# Side-chain replacements in a minibinder against glycine cleavage system H protein

A lone tyrosine, set on a strand among mostly acidic and polar neighbours, marked the binding site on the glycine cleavage system H protein of an unclassified Candidatus Heimdallarchaeota archaeon. The binder was a 64-residue miniprotein. All structures and binding changes described here came from a computational model, and none was measured.

Target sequence: MDFIKIDNYEIATDRSYLTSHEWVKELPDGTWMMGISDYAQKMLREISYVQFEDVNEDFDAKDVIVVVEALKATGDIYAPFDCTLIEVNEVLEDSPELVTDSPYEKGYLIKIKPRSDDRSSLLSPQKYADLVTDELAEF

Starting binder: MEFLRRKFKSPLQQRVLDIIERNPEIKRASQILAVAREHLPEEEYREFSRQMILYRKEERRARR

Co-folded model of the target and the binder:
């Protein structure tokens, strides 16, 4: 898996990102995997719990679809576009540290099926890297 | 909801449950947690969230 590296943060290049630090990756069957970036999980630090919504429920773009509870904060995870929640990553109910240890693979959060063709919220890996660089420069 | 009523006895926790029961549009886990975050101090919110996760995990497994 190829990464853009900004400081000690990795950005996987095989997927798209939101300004709120989620990633989304289209699968061959037309469903999408979703999780949070390495930058996001490091900002949250120690993730304690993941709260999922119900499978087969419809969500509009920007609805909260997952809540991540961490040591320093609660992280709301937003639907990237109108979608249906297809699957939750149930291993996270017992092993939420996988979001920290493997944010791009084993620590994925959900799978969704789009209900629209609107992709206007999606950033390329490089545009997301620029966003992370800008956020770090503010400190 | 009866599970959470059984677990949470503090006045602030009961107030959260009352708000949820009075407002049928509050259905999603995220909405319930938002109400809890607004009304509970951090320690009580963390316990509320943890118990809700345990309850929904059990509920999900029972549906299988």
């Amino acid at each position: 898996m190829d990464f853009i590296k900004i400081d000690n943060y990795e950005i996987a290049t095989d997927r798209s990102y939101l300004t709120s630090h989620e990633w989304v990756k289209e699968l061959p069957d037309g469903t999408w995997m979703m999780g949070i970036s390495d930058y996001a999980q490091k900002m949250l630090r120690e993730i304690s719990y993941v709260q999922f919504e119900d499978v087969n429920e419809d969500f509009d773009a920007k609805d909260v679809i997952v809540v991540v509870e961490a040591l320093k904060a609660t992280g709301d995870i937003y639907a990237p576009f109108d979608c249906t929640l297809i699957e939750v990553n149930e291993v996270l109910e017992d092993s939420p540290e996988l979001v920290t240890d493997s944010p791009y693979e084993k620590g994925y959060l959900i799978k969704i099926k789009p209900r629209s063709d609107d992709r206007s919220s999606l950033l390329s890996p490089q545009k997301y890297a620029d966003l992370v660089t800008d956020e770090l420069a503010e400190f | 909801m009866e599970f959470l009523r059984r677990k949470f006895k503090s006045p602030l926790q009961q107030r959260v449950l009352d708000i949820i029961e009075r407002n049928p549009e509050i259905k999603r886990a995220s909405q319930i947690l938002a109400v809890a975050r607004e009304h509970l101090p951090e320690e009580e919110y963390r316990e509320f969230s943890r118990q809700m996760i345990l309850y929904r995990k059990e509920e999900r497994r029972a549906r299988r």

At the outset, binder Arg28, Ala29 and Ser30 gathered around target Glu53 where the binder's third helix began. Its fourth helix crossed target Tyr49 and Gln51, then presented basic side chains to target Asp54, Glu93 and Asp94. Each design made replacements in the working design, meaning the best binder so far, and was compared with it.

## Arg28 to Ala and Arg63 to Glu

In the model, Arg28 to Ala with Arg63 to Glu appeared to compromise binding severely, leaving no reliable pose. Binder Arg28 had lain against target Glu53 and Phe59, hydrogen-bonded to the Asp58 backbone and paired with Asp63. Alanine has neither the reach nor the charge for that. Binder Arg63 had only grazed target Asp54, so Arg28 seemed the likelier loss, although an added acid may also have been repelled.

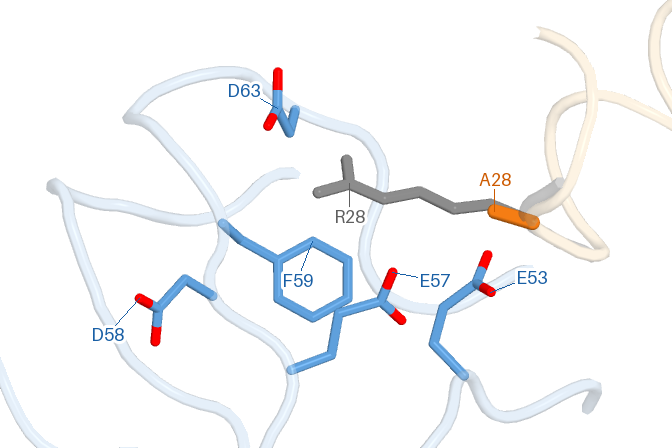
Arg28 to Ala, overlaid on the earlier pose near target Glu53, Asp58, Phe59 and Asp63, with the old side chain gray, the new one orange and target residues blue. Here and below, any dashes link polar atoms that lie close in one sampled model; the discussion ignores those that don't recur across predictions.

## Met52 to Gln

Computed affinity following Met52 to Gln turned out essentially unchanged. The methionine had rested against target Gln51, and the new amide hydrogen-bonded to it instead. The exchange seemed an even one, and methionine was retained.

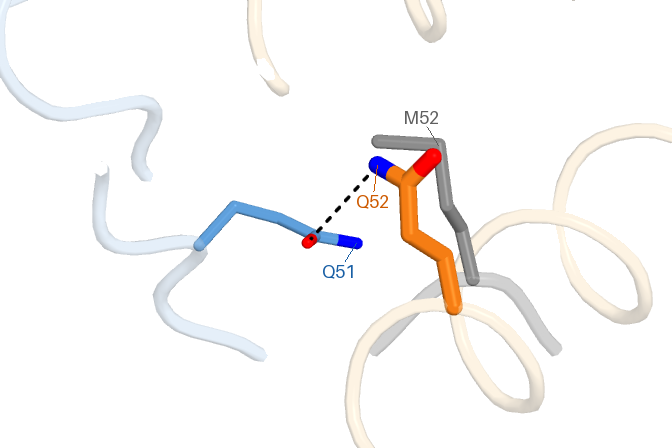
Met52 to Gln beside target Gln51.

## Met52 to Trp and Arg60 to His

Modelled binding placed Met52 to Trp with Arg60 to His below the working design. Despite its size, the tryptophan hardly reached target Gln51. The shorter, largely neutral histidine traded a salt bridge with target Glu93 for a hydrogen bond to Asp54, and binder Ser49 switched from target Glu69 to Gln51. Either replacement could have been responsible.

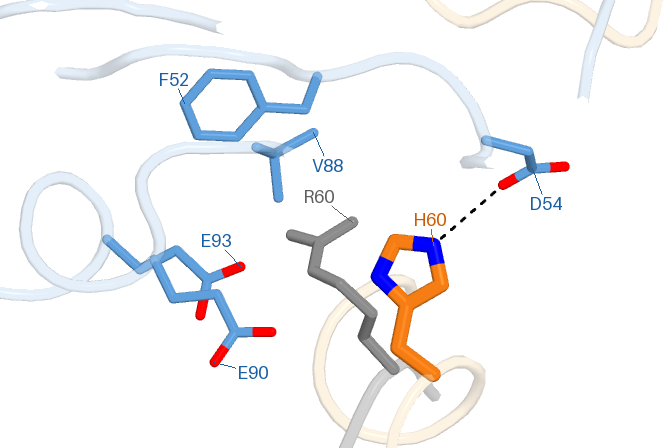
Arg60 to His near target Phe52, Asp54 and Glu93.

## Arg46 to Lys

Set against the working design, Arg46 to Lys was indistinguishable in predicted binding. The arginine had skimmed target residues Glu69 to Ala73, while the lysine hydrogen-bonded to the Leu71 backbone. Either cation apparently served at this edge, and the replacement was not kept.

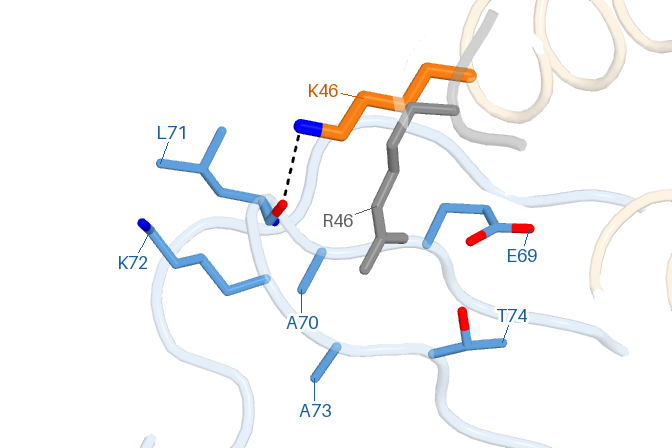
Arg46 to Lys beside target Glu69, Leu71 and Lys72.

## Ser30 to Asn and Arg56 to Glu

Predicted affinity for Ser30 to Asn with Arg56 to Glu went down steeply, and the binder could not be placed with confidence. Its Ser30 had hydrogen-bonded to target Glu53 through both backbone and hydroxyl, while touching Val64. Its Arg56 had bonded to target Gln51 and the Phe52 backbone and paired with Asp54. Glutamate there would face a like charge, though the larger residue at position 30 may have shared the blame.

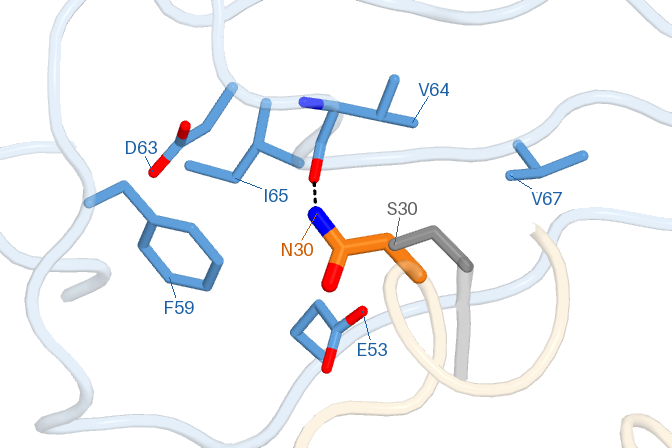
Ser30 to Asn near target Glu53, Asp63 and Val64.

## Ser30 to Met and Arg37 to Gln

Were the binder to take on Ser30 to Met and Arg37 to Gln, the model indicated, a large loss of binding would follow. No dependable pose emerged. Methionine lacks the hydroxyl that had engaged target Glu53, and glutamine lacks the charge with which binder Arg37, lying on target Thr74, had paired with Asp76.

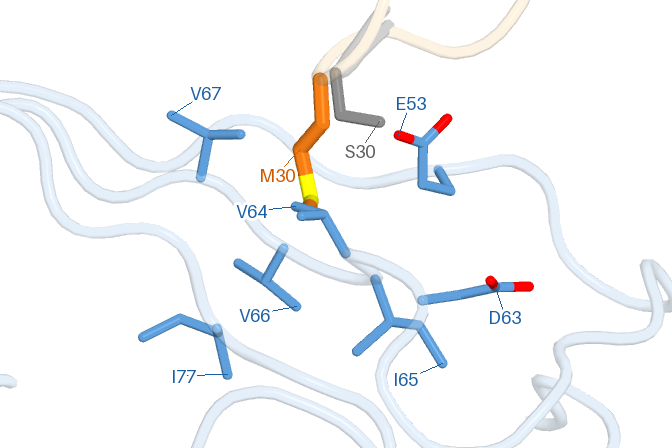
Ser30 to Met, overlaid on the earlier pose near target Glu53, Val64 and Val67.

## Arg50 to Leu and Met52 to Gln

By the calculation, Arg50 to Leu with Met52 to Gln appeared neutral for binding. Leucine lay against target Tyr49 as arginine had, suggesting that the ring needed a surface to touch more than a charge. The glutamine stayed against target Gln51. The working design stood.

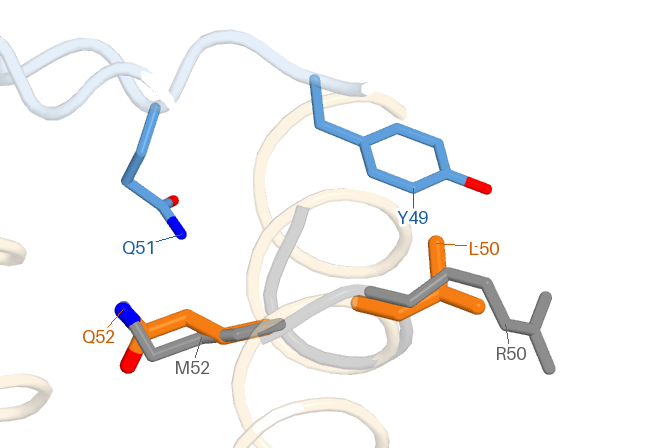
Arg50 to Leu and Met52 to Gln beside target Tyr49 and Gln51.

## Glu42 to Gln and Leu54 to Ile

Predicted affinity following Glu42 to Gln and Leu54 to Ile turned out higher, and this became the working design. Neither original residue had a lasting target contact. The glutamine just brushed target Leu71 and Lys72, the isoleucine stayed clear, and binder Arg37 lost its salt bridge to target Asp76. These contacts did not explain the gain, though shedding a negative charge may have helped against an acidic target.

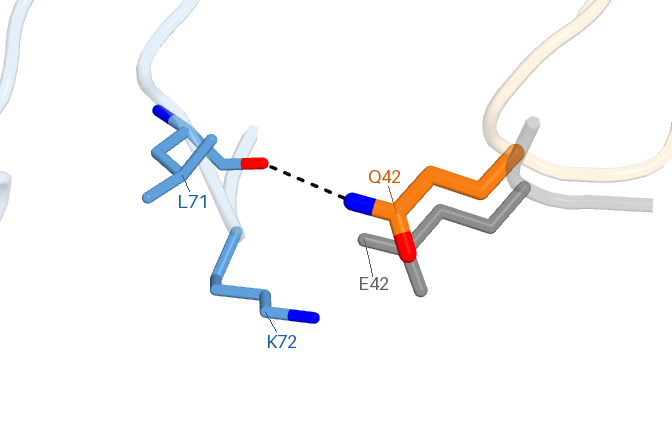
Glu42 to Gln near target Leu71 and Lys72.

## Tyr45 to Asp and Arg63 to Phe

The model placed Tyr45 to Asp with Arg63 to Phe below the working design. Binder Tyr45 had both leaned on and hydrogen-bonded to target Glu69, and binder Arg63 had by now paired with target Asp54. Neither new residue held a contact, as might be expected of a short acid and a nonpolar ring offered to carboxylates.

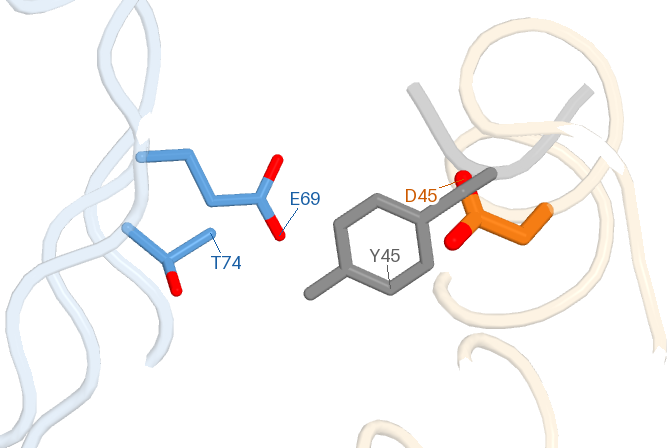
Tyr45 to Asp near target Glu69 and Thr74.

## Ile53 to Val and Arg56 to Asp

Against the working design, Ile53 to Val with Arg56 to Asp was far inferior in predicted binding and gave no trustworthy pose. Valine offered less surface than the isoleucine that had covered target Tyr49 and Gln51. Aspartate removed the arginine's hydrogen-bond donors and reversed the charge facing target Asp54, which plausibly did more harm.

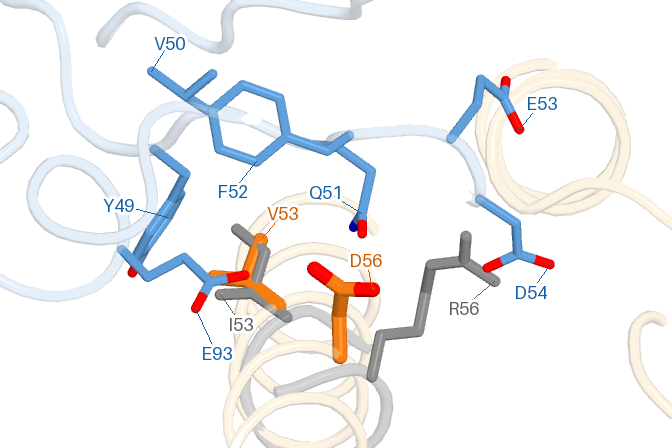
Ile53 to Val and Arg56 to Asp, overlaid on the earlier pose near target Tyr49, Gln51, Phe52 and Asp54.

## Ile53 to His

Predicted affinity for Ile53 to His went down. The histidine left target Tyr49, settled against Gln51 and Phe52, and hydrogen-bonded to the Phe52 backbone. The whole binder shifted, its Arg28 abandoning target Glu53, Asp58 and Phe59 for Asp76. In this setting the new bond apparently did not repay the displacement.

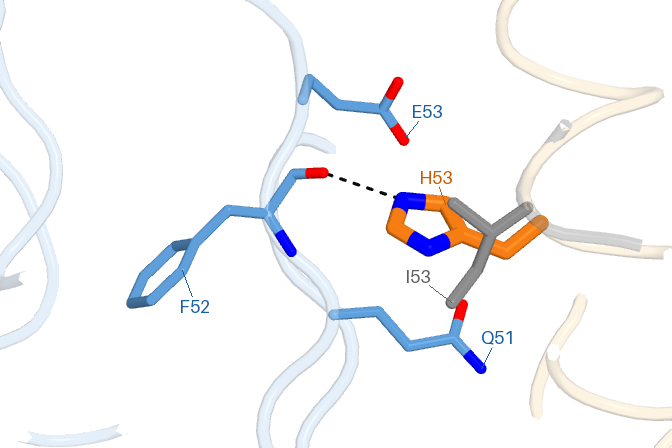
Ile53 to His near target Gln51, Phe52 and Glu53, with the old binder overlaid on the new pose.

## Tyr45 to Lys and Arg64 to Lys

Adopting Tyr45 to Lys and Arg64 to Lys would, by prediction, cost the binder affinity. Lys45 formed a salt bridge with target Glu69 in place of the tyrosine's packing and hydrogen bond, and the binder's terminal residue moved from target Glu90 to Asp58. Binder Arg56 also picked up target Glu53. Extra charge pairs evidently did not guarantee a gain, perhaps because exposed ones compete with water.

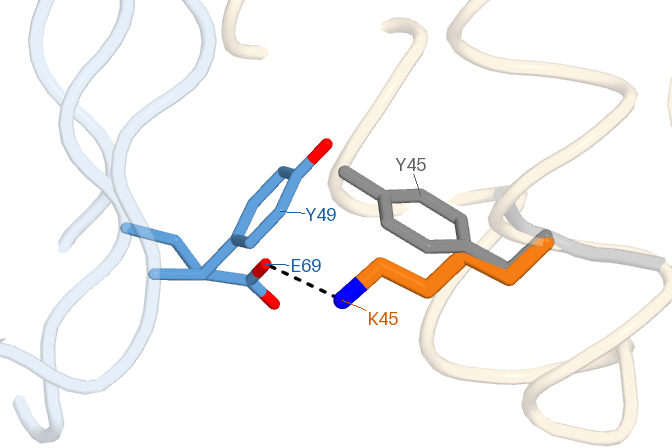
Tyr45 to Lys near target Tyr49 and Glu69, with the old binder overlaid on the new pose.

## Ser30 to Leu and Arg50 to His

In the model, Ser30 to Leu with Arg50 to His appeared to weaken binding. Leucine spread across target Gln51, Glu53 and Val64 to Val67, keeping the backbone bond to Glu53 but losing the hydroxyl's. Histidine still met target Tyr49, and salt bridges appeared elsewhere. The broader packing seemed a poor substitute for serine's compact polar fit, though the histidine could not be excluded as a cause.

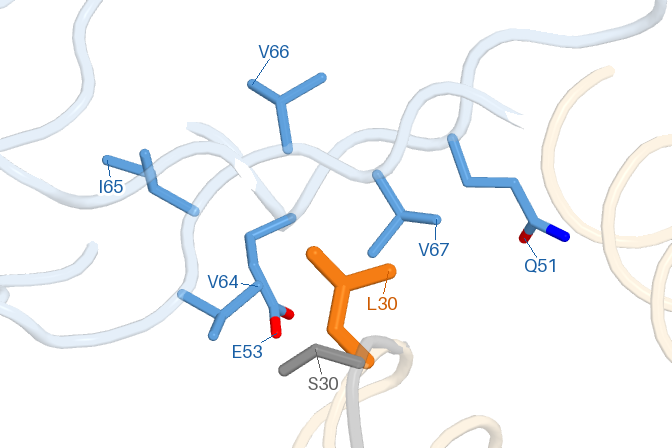
Ser30 to Leu among target Gln51, Glu53, Val64 and Val67.

## Ala29 to Pro

Modelled affinity following Ala29 to Pro turned out lower. The alanine had touched target Gln51 and made a backbone hydrogen bond to Glu53. Proline, having no amide hydrogen, merely rested on Glu53, while binder Arg28 lost its packing there and paired with target Glu57. The result suggested that a free backbone NH mattered at this end of the helix.

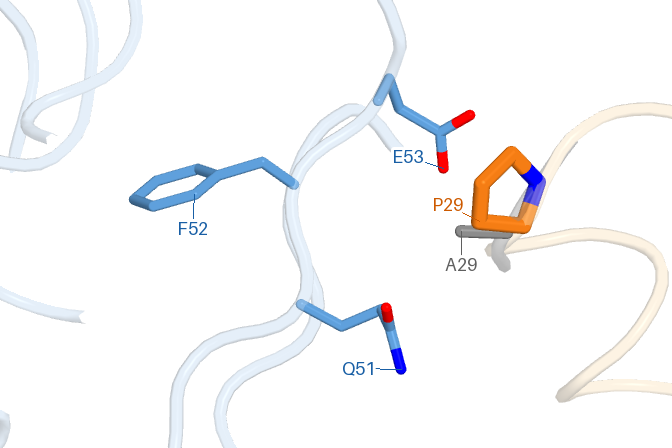
Ala29 to Pro beside target Gln51, Phe52 and Glu53.

## Ser30 to Met and Arg64 to His

Computed binding placed Ser30 to Met with Arg64 to His far below the working design. Methionine reached target Gln51 to Glu53 and Val64 to Val67, but only its backbone bonded to Glu53. Histidine gave up the salt bridge to target Glu90 and found no other partner. Once more, wider contact at position 30 accompanied a poorer prediction.

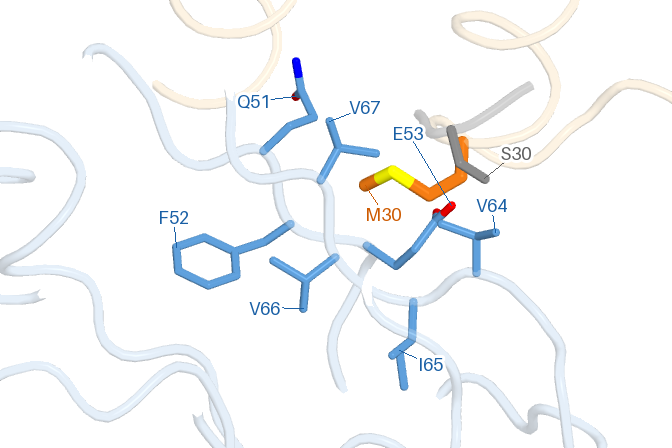
Ser30 to Met among target Gln51, Glu53, Val64 and Val67.

## Gln42 to Phe and Arg56 to Ile

Set against the working design, Gln42 to Phe with Arg56 to Ile was inferior in predicted binding. Phenylalanine sat more fully on target Leu71 and Lys72, but isoleucine kept none of the arginine's contacts. Binder Lys57, Arg60 and Arg63 also lost their salt bridges, although Arg28 and Arg37 gained some. Arg56 may therefore have helped hold the end of its helix against the target.

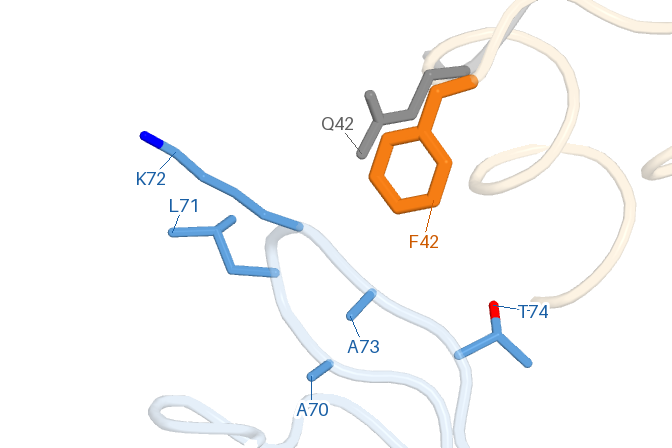
Gln42 to Phe near target Leu71 and Lys72.

## Phe8 to Leu

Predicted affinity for Phe8 to Leu went up, and it was carried into the working design. Neither side chain at this binder loop position kept contact with the target. The interface offered no explanation, leaving an effect on the binder's own fold as a possibility.

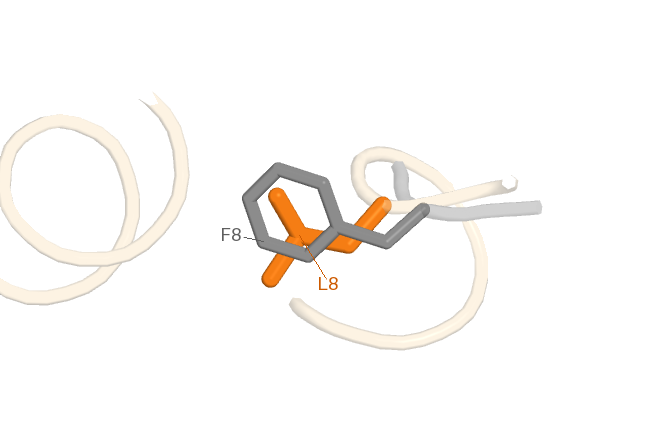
Phe8 to Leu, with no target residue close enough to be drawn.

## Gln42 to Glu and Met52 to Ile

Were the binder to take on Gln42 to Glu and Met52 to Ile, the expected result would be weaker binding. Position 42 grazed target Leu71 either way, the isoleucine largely withdrew from target Gln51, and binder Arg56 gained a salt bridge to target Glu53. The restored negative charge was a plausible cost, but it was not separated from the isoleucine's effect.

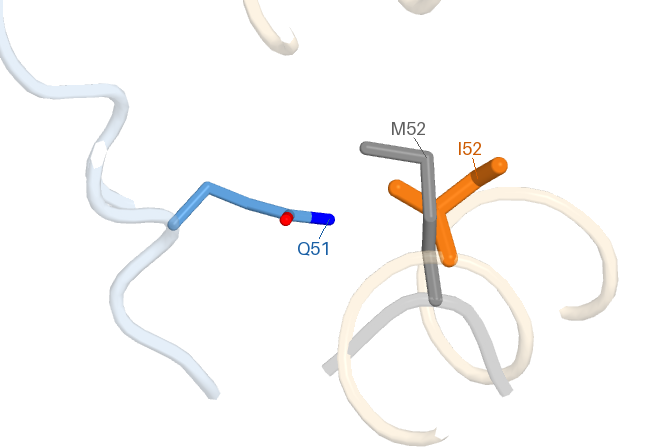
Met52 to Ile beside target Gln51.

## Met52 to Phe and Ile53 to His

By the calculation, Met52 to Phe with Ile53 to His appeared to boost binding, and both were kept. The phenylalanine only skimmed target Gln51. This time the histidine remained on target Tyr49 and, in place of the isoleucine's contact with Gln51, lay against Glu93 and hydrogen-bonded to its backbone. Binder Arg37 regained target Thr74, and binder Arg61 regained target Asp94. Histidine alone had fared worse in the earlier background, so its seating probably depended on context, whether the neighbouring phenylalanine or the intervening Leu8.

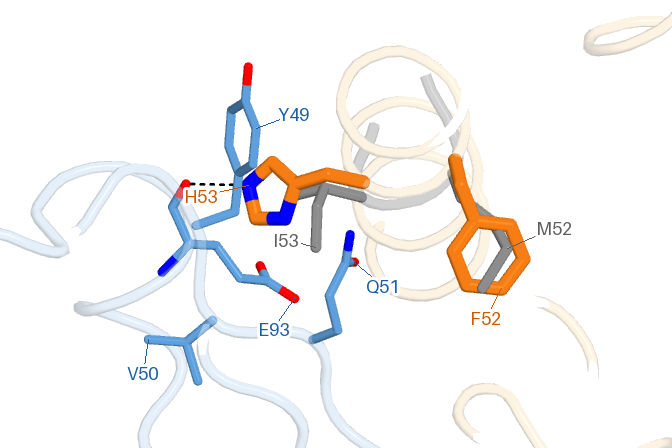
Met52 to Phe and Ile53 to His near target Tyr49, Gln51 and Glu93.

## The resulting binder

That design was the best overall, with a confidently modelled interface and far better predicted binding than the start. It carried Phe8 to Leu, Glu42 to Gln, Met52 to Phe, Ile53 to His and Leu54 to Ile.

Final binder: MEFLRRKLKSPLQQRVLDIIERNPEIKRASQILAVAREHLPQEEYREFSRQFHIYRKEERRARR

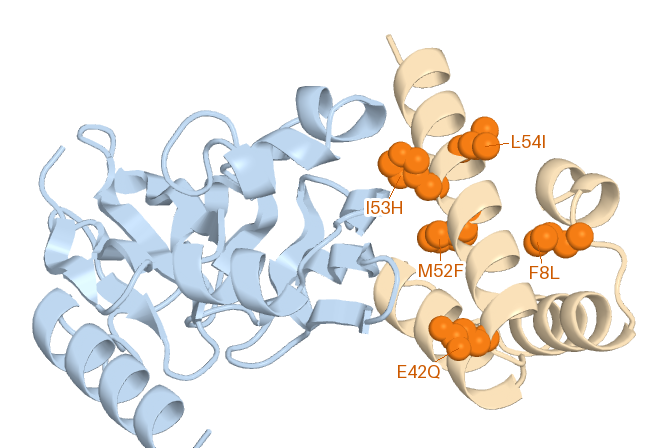
The final complex, with the target pale blue, the binder pale orange and side chains that differ from the start shown as orange spheres.

## What the target asked of a binder

The predictions favored a compact polar grip on target Glu53, made by a free backbone NH at binder position 29 and a small hydroxyl at 30, with Arg28 reaching across to target Asp58, Phe59 and Asp63. They also favored arginine at binder position 56, facing target Phe52 and Asp54, followed by basic residues at 57, 60, 61 and 64 for target Glu90, Glu93 and Asp94. Much of this evidence came from paired replacements, so individual contributions remained uncertain.

Between those regions, the favored binder kept Tyr45 against target Glu69 and covered target Tyr49 from positions 50 and 53. Histidine suited position 53 in the design that also had Phe52 and Leu8. Binder positions 46, 50 and 52 tolerated some variation, and both gains that introduced Gln42, Ile54 or Leu8 arose with little direct contact.

The predictions argued against proline at binder position 29, larger residues at 30, removal of Arg28 or Arg56, and new acids facing the target's carboxylates. Added packing or salt bridges generally did not make up for disturbing the polar contacts around target Glu53 and Asp54.